The target is the molybdopterin synthase sulfur carrier subunit from Archaea.

Target sequence: MLVVFRAYGPVRDAVGAKTVERELPPDATLEDLLAELLAEHPDLADLLYADGDLGDAVSLTVDGVSVSRLDGLETTLSPGDEVRAAPPIHGG

Starting binder sequence: LSLPGKRRILSAETRIKILKAGIKELQKLHAKVPGTPVGDDIQDAIDIFRIWIQDNLSIIDKTRAQ

Predicted starting complex, target first:
């Protein structure tokens, strides 16, 4: 299945592109997508992860919904899904 | 709880309202410059504001789950 990764801010700098398309197996998860991106762009590791889980340095959405409102890394992707990664909002 | 001298901290709901209003204004500006580099930058800002709305929804969800 084809999924689209869209990068903003520091994530864009680490990936070197605004948009990256990936072909994934059926029923692939967010973790599977991120593992492929990390294999090509090791600098993403410190942006995405802290202590073996998703960190707070990047906000992630799948099809416009925050992964913290989904299943996090175990969120199942669908064909044509857009995964977005951006700097988080700073706020009180 | 807080007394005189406090800073105003906006609620997650209020931040969402502000971000949605910002998106409306950015969409008006984007419509004036389609297919240009500045238009692309405006679209990036719209996308980021939508992600930040999701951050605030997550805060609300966590607060209500507690």
């Amino acid at each position: 299945m084809l999924v689209v990764f869209r990068a903003y801010g520091p994530v864009r700098d680490a990936v070197g592109a605004k948009t990256v398309e990936r072909e994934l197996p059926p029923d692939a998860t967010l973790e599977d997508l991120l593992a492929e991106l990390l294999a090509e762009h090791p600098d993403l590791a410190d942006l995405l992860y802290a202590d073996g889980d998703l960190g707070d340095a990047v906000s992630l959405t799948v099809d416009g919904v925050s992964v913290s409102r989904l299943d996090g890394l175990e969120t199942t992707l669908s064909p044509g899904d857009e995964v977005r990664a951006a700097p988080p909002i700073h706020g009180g | 709880l807080s007394l005189p001298g406090k800073r105003r901290i906006l609620s997650a709901e209020t931040r969402i309202k502000i971000l949605k209003a910002g998106i409306k204004e950015l969409q008006k500006l984007h419509a004036k410059v389609p297919g240009t580099p500045v238009g692309d930058d405006i679209q990036d800002a719209i996308d980021i504001f939508r992600i930040w709305i999701q951050d605030n929804l997550s805060i609300i969800d966590k607060t209500r789950a507690q």

All structures and outcomes here are computed rather than measured, with the effect of each substitution inferred from how a structure prediction model rates the interface.

Round 1 makes three substitutions in the binder's second helix, Asp44→Glu, Asp55→Leu and Asn56→Gln, and the variant scores far below the starting design. Originally, Asp44 forms a salt bridge with target Arg12 and rests against target Tyr8, while Asp55 hydrogen-bonds to target Ser59 and the backbone of target Ile89. Asn56 only grazes that isoleucine. The model cannot place the variant reliably. A leucine side chain cannot make Asp55's hydrogen bonds, but any of the three changes could contribute.

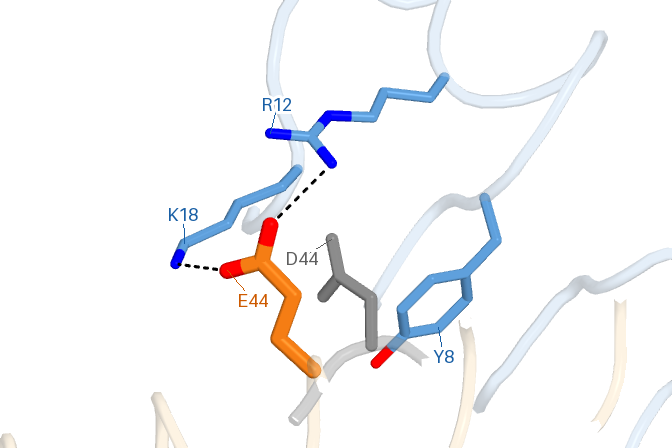
Asp44→Glu is shown with target Tyr8, Arg12 and Lys18, with the old side chain in gray, the new one in orange and target residues in blue. Dashes in these pictures mark polar contacts in a single prediction; the discussion ignores those that don't recur across predictions.

Round 2 tries Asp55→Trp alone, which is predicted to bind worse than the starting design. No dependable arrangement of the complex emerges, so the tryptophan's contacts are unknown. A bulky ring that cannot accept hydrogen bonds as a carboxylate does is plausibly a poor partner for target Ser59 and the Ile89 backbone.

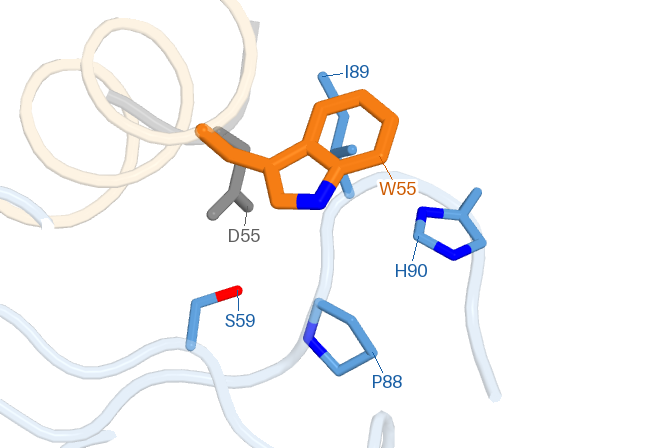
Asp55→Trp is shown with target Ser59, Pro88, Ile89 and His90.

In round 3, Ser58→Val scores far above the starting design and becomes the current lead. The serine, on the second helix, hydrogen-bonds to target Ser66 and Ser68 and lies against target Arg69. Valine gives up those bonds and packs against Ser68 and Arg69. A hydroxyl can bond to water about as well as to a partner protein, so a snug nonpolar contact may be worth more here.

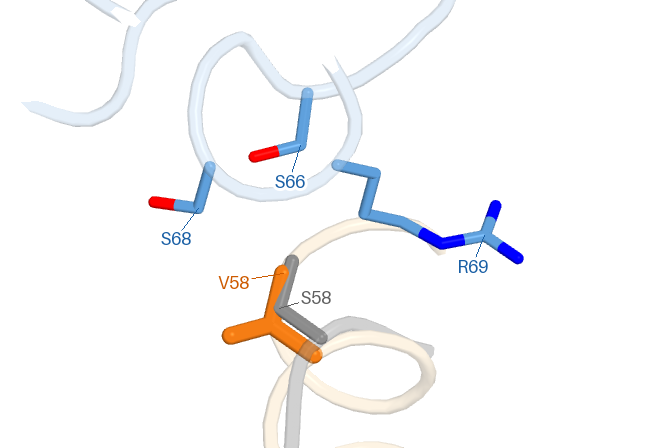
Ser58→Val appears beside target Ser66, Ser68 and Arg69.

Round 4 introduces Arg7→Glu in the binder's first helix. The variant is predicted to bind better and takes over as the current lead. Arginine only brushes Gly92, the target's last residue, and glutamate has no consistent contact with the target. The charge is reversed, but the contacts do not explain the gain.

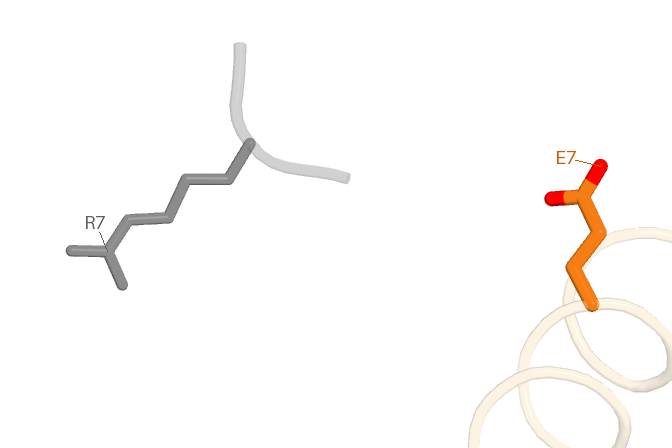
Arg7→Glu is shown with the old binder laid onto the new pose and no target residue close enough to draw.

Round 5 combines Asp47→Trp, Asp55→Ser and Asn56→Gly, making the binder much less likely to bind, by the model. In the current lead, Asp47 both touches and hydrogen-bonds to target Tyr8, and Asp55 bonds to target Ser59 and the Ile89 backbone. The variant has no trustworthy placement. Losing both carboxylates could be responsible, as could glycine's tendency to loosen a helix, and this round cannot separate them.

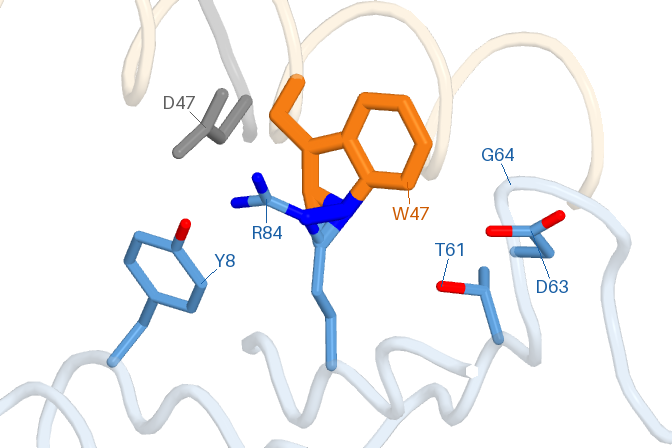
Asp47→Trp is drawn with target Tyr8, Thr61, Asp63, Gly64 and Arg84.

With Lys6→Arg in round 6, the design scores about level with the current lead, and lysine stays. Neither side chain at this first-helix position keeps a contact with the target. Exchanging one long, positive residue for another away from the interface would be expected to change little.

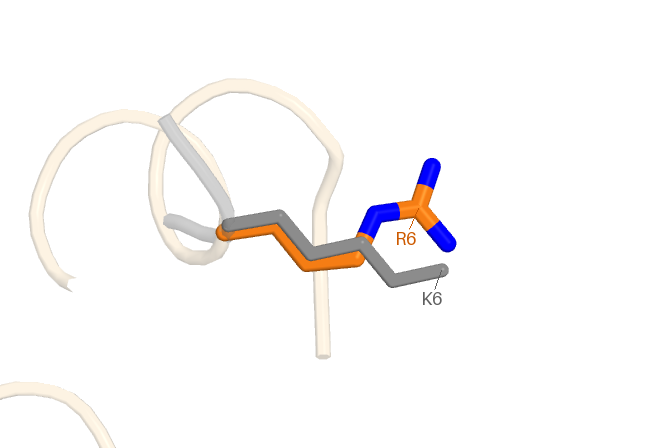
Lys6→Arg is shown with no target residue near enough to draw.

Round 7 brings together Asp44→Gln, Asp47→Leu and Gln54→Tyr, and predicted binding is far worse. Gln54 in the current lead nestles against target Thr61, Gly64, Val65 and Ser66, hydrogen-bonding to the Ser66 backbone and to target Arg69. Tyrosine may be too large and rigid for that site. The other substitutions remove the charge facing target Arg12 and the hydrogen-bonding group facing target Tyr8. The model finds no convincing fit, and no single change can be blamed.

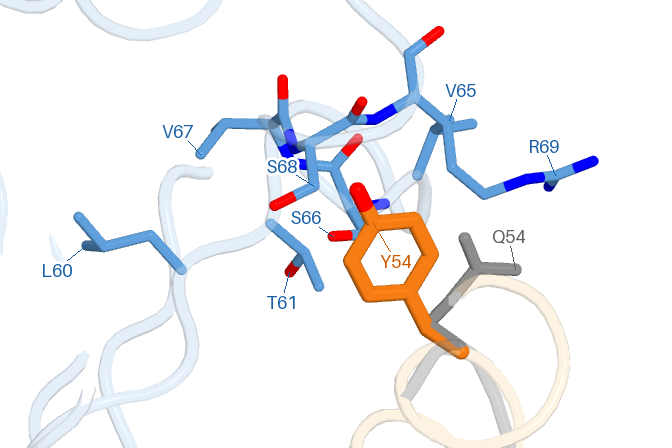
Gln54→Tyr is shown with the variant laid onto the earlier design's pose, near target residues including Thr61, Val65, Ser66 and Arg69.

Round 8 tests Asp44→Leu by itself, and it scores far below the current lead. Leucine still lies against target Tyr8, but the salt bridge to target Arg12 is gone. Farther along the helix, binder Gln54 also loses its hydrogen bond to target Arg69. Touching the tyrosine is apparently not enough, which suggests that the negative charge is an important part of what Asp44 supplies.

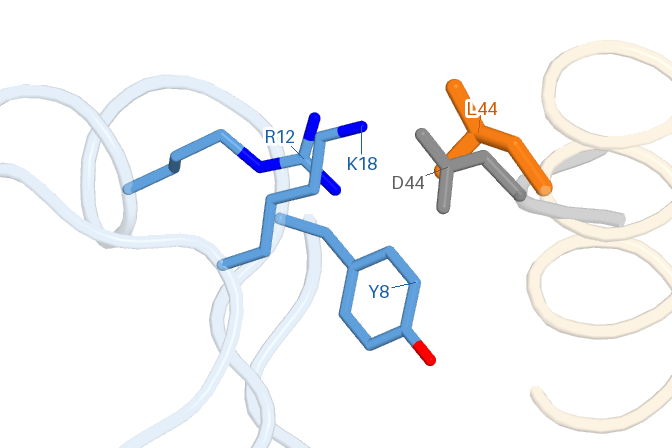
Asp44→Leu appears with target Tyr8, Arg12 and Lys18.

Asp61→Trp, in round 9, is predicted to bind much worse than the current lead. The aspartate, near the end of the second helix, forms a salt bridge with target Arg69, whereas tryptophan simply rests against that residue. Aromatic rings can pair favorably with arginine, but here the ring seems a poor replacement for an opposite charge.

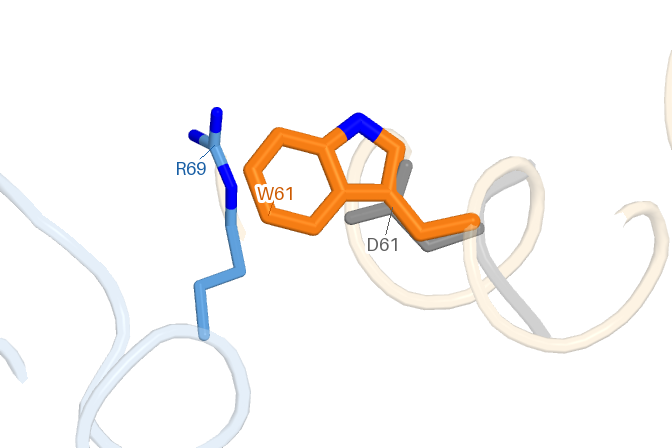
Asp61→Trp is shown beside target Arg69.

Round 10 applies Glu7→Arg, Arg15→Met and Asn56→Ser. Together they score above the current lead, and all three are carried forward. Position 7 returns to its starting residue, with no lasting target contact, and Ser56 grazes target Ile89 just as asparagine does. The clearest difference is at position 15 in the first helix, where arginine only skims target Ile89 and His90 but methionine packs against Ile89. A flexible nonpolar side chain suits that neighbor and may explain the gain, although it is not tested alone.

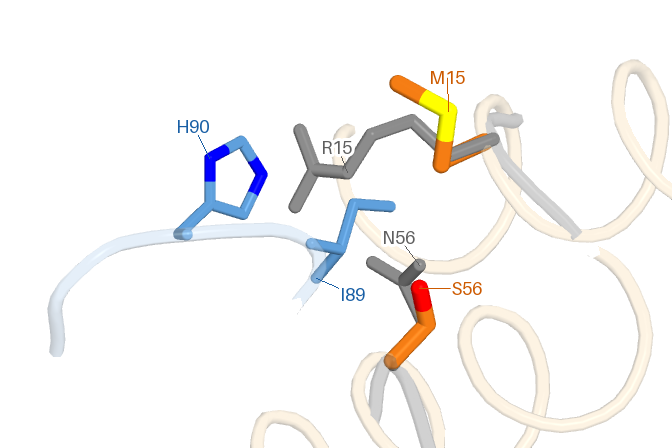
Arg15→Met and Asn56→Ser are drawn with target Ile89 and His90.

In round 11, Asp40→Ser leaves predicted binding essentially unchanged and is not kept. The aspartate, on the second helix, has only a marginal contact with target Lys18, while serine forms a hydrogen bond to it. A new bond need not bring a net benefit, perhaps because a flexible lysine on a loop is already well satisfied by water.

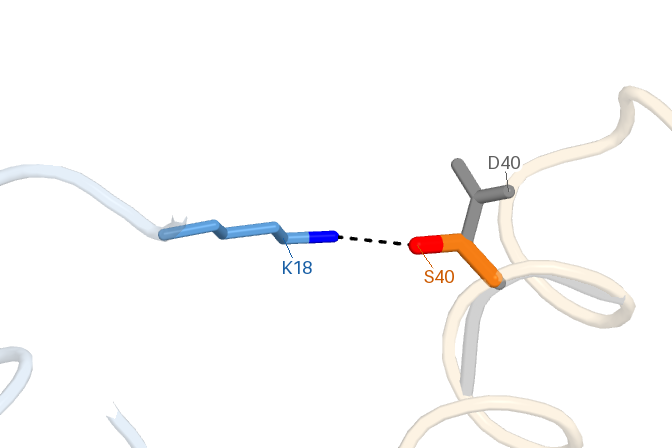
Asp40→Ser appears next to target Lys18.

Round 12 makes the substitution Val58→Ala, and by the model the variant is less likely to bind. Alanine still touches target Arg69 but no longer reaches target Ser68. Binder Gln54 gains a hydrogen bond to the backbone of target Gly64, evidently without making up the difference. With serine and alanine both scoring below valine, the likely advantage is the way its branched side chain fills this space.

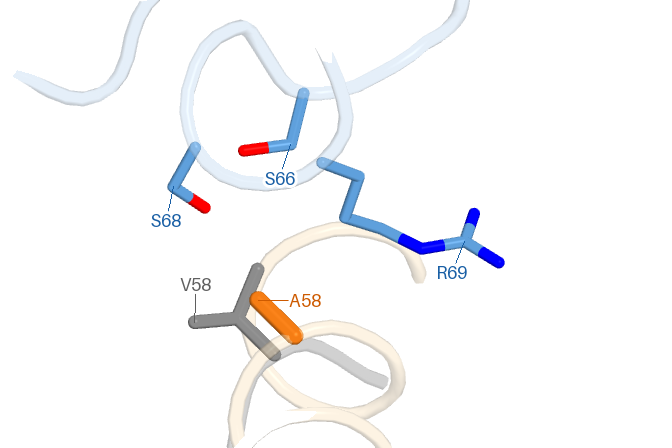
Val58→Ala is shown with target Ser66, Ser68 and Arg69.

Ile48→Tyr scores far below the current lead in round 13. Isoleucine, in the middle of the second helix, provides a nonpolar surface for target Tyr8. The model cannot settle on a position for the variant, so its contacts cannot be read. One reasonable inference is that the longer, rigid ring does not fit where the two proteins meet closely.

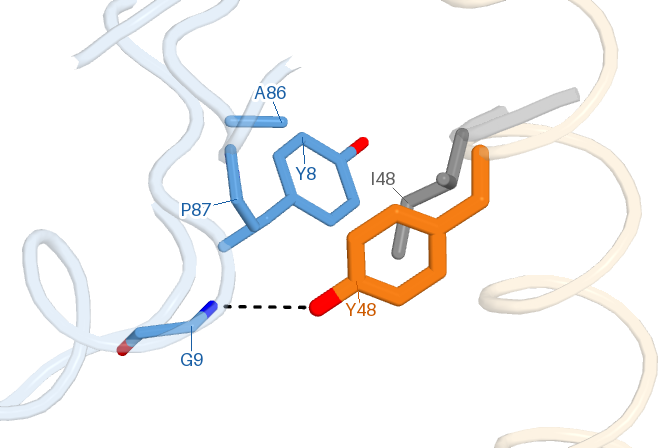
Ile48→Tyr is drawn with target Tyr8, Gly9, Ala86 and Pro87.

Round 14 tries Ile51→Ser, which is predicted to bind worse. The isoleucine lies across Thr61, Arg84 and Ala86 on the target's strands, and serine replaces this packing with a hydrogen bond to Arg84. Other contacts shift too: binder Ile48 now touches target Pro87, and binder Gln54 gains a bond to the target's Gly64 backbone while losing the one to Arg69. The new contacts apparently do not repay the loss of nonpolar coverage.

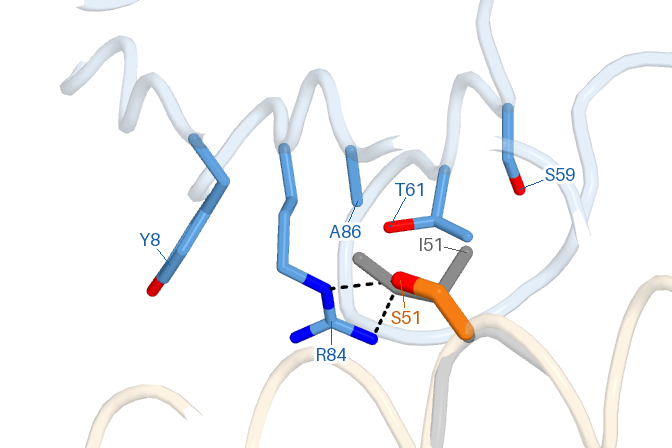
Ile51→Ser appears among target Tyr8, Ser59, Thr61, Arg84 and Ala86.

After Lys20→Glu in round 15, the model finds the design about as likely to bind as before, so the current lead stands. Neither residue at this first-helix position engages the target consistently, which may be why even a charge reversal is tolerated.

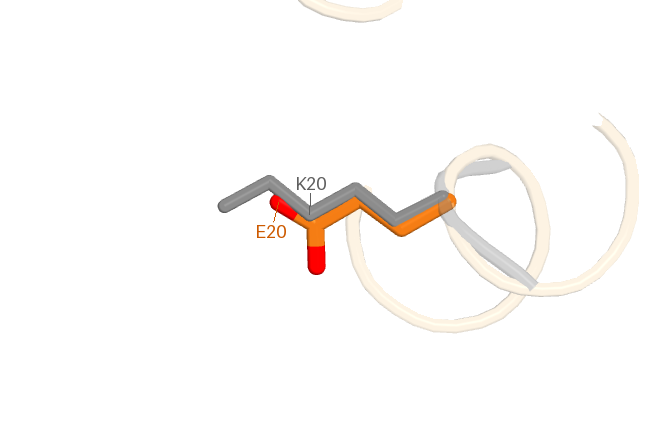
Lys20→Glu is shown without target residues, as none lies close enough.

In round 16, Gln54→Ser is predicted to bind far worse. Glutamine's packing against target Thr61, Gly64, Val65 and Ser66 disappears, along with its hydrogen bonds to the target's Ser66 backbone and Arg69. Serine manages only a bond to the Gly64 backbone, while binder Ile51 picks up a contact with target Tyr8. Polarity alone seems insufficient: the site appears to need glutamine's reach and an amide that can both donate and accept hydrogen bonds.

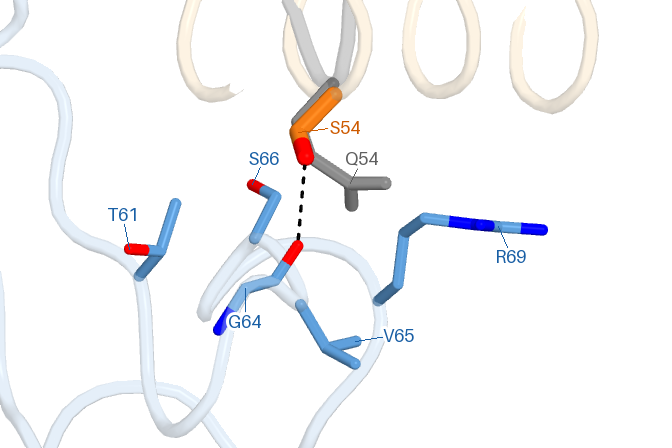
Gln54→Ser is drawn with target Thr61, Gly64, Val65, Ser66 and Arg69.

Round 17 introduces Arg50→Lys, which scores on a par with the current lead and is not adopted. Although position 50 is on the helix that carries most of the interface, neither side chain holds a contact with the target. Successive helix residues point about 100 degrees apart, so the neighbor of an important residue can have a very different role.

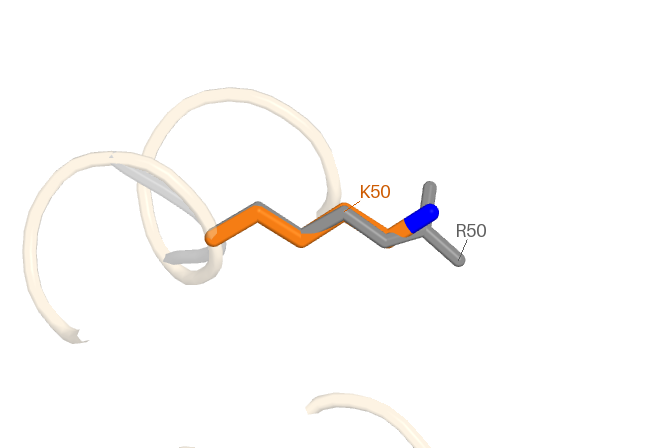
Arg50→Lys is shown with no target residue within drawing range.

Round 18 tests Asp55→Asn, and the variant scores below the current lead. Asparagine keeps the hydrogen bonds to target Ser59 and the Ile89 backbone, as well as the packing against Ile89, so the contacts alone do not explain the drop. The two side chains have nearly the same shape, and a charged carboxylate may simply accept these bonds more strongly than a neutral amide does.

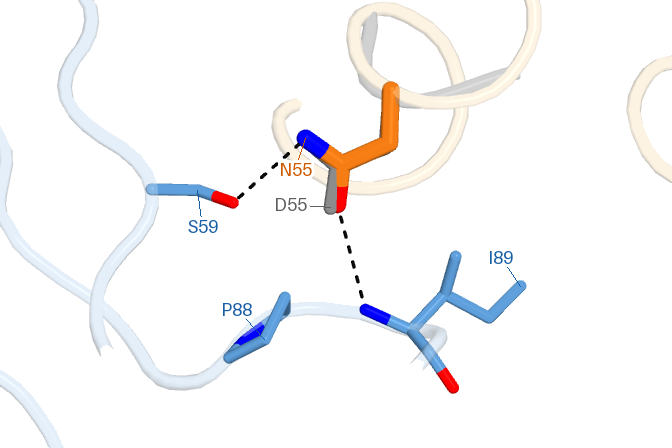
Asp55→Asn appears with target Ser59, Pro88 and Ile89.

The highest-ranked design in the series is the one from round 10, which is predicted to bind far better than the start and has a confidently modelled interface. It carries Arg15→Met, Asn56→Ser and Ser58→Val, with position 7 back at its original arginine.

Its sequence is: LSLPGKRRILSAETMIKILKAGIKELQKLHAKVPGTPVGDDIQDAIDIFRIWIQDSLVIIDKTRAQ

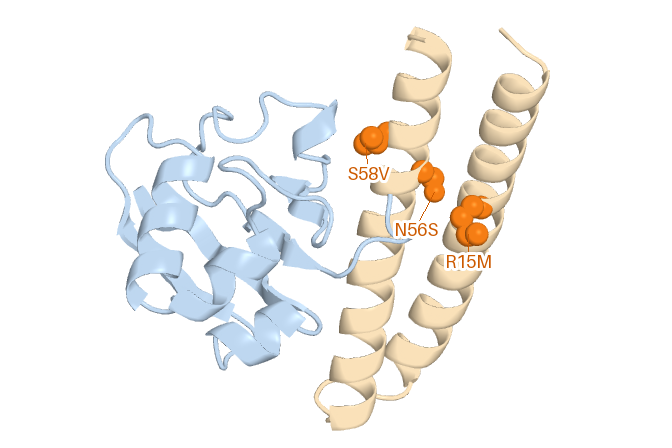
The whole final complex is shown with the target in pale blue, the binder in pale orange and the side chains that differ from the start as orange spheres.

Against this target, the predictions favor a binder that presents one face of its second helix, with an acidic residue at each end of the contact strip. Binder Asp44 pairs with target Arg12 and binder Asp61 with target Arg69, and a hydrophobic replacement at either carries a large predicted cost. Between them, the polar sites appear selective. Binder position 54 favors glutamine, which reaches the target's Gly64 to Ser66 loop and Arg69. Position 55 favors aspartate, even over asparagine, for bonding to target Ser59 and the Ile89 backbone.

The packing sites favor medium-sized nonpolar side chains on the binder: Ile48 against target Tyr8, Ile51 across the target's strands, and Val58 against target Ser68 and Arg69. Binder Met15 may add to this at target Ile89, though its support comes from a combined change. The best design also retains Asp47 at target Tyr8, Trp52 along target Pro87 to Ile89, and Leu57 at target Arg69, none of which is varied alone.

The predictions argue against removing the charge at binder positions 44, 55 or 61, shrinking the side chains at 51, 54 or 58, and placing large aromatic rings at 48, 55 or 61. The substitutions tried at 6, 20, 40 and 50 make little difference. Where a branched nonpolar residue already fits, as at 51 and 58, the model prefers that packing to a serine's hydrogen bonds.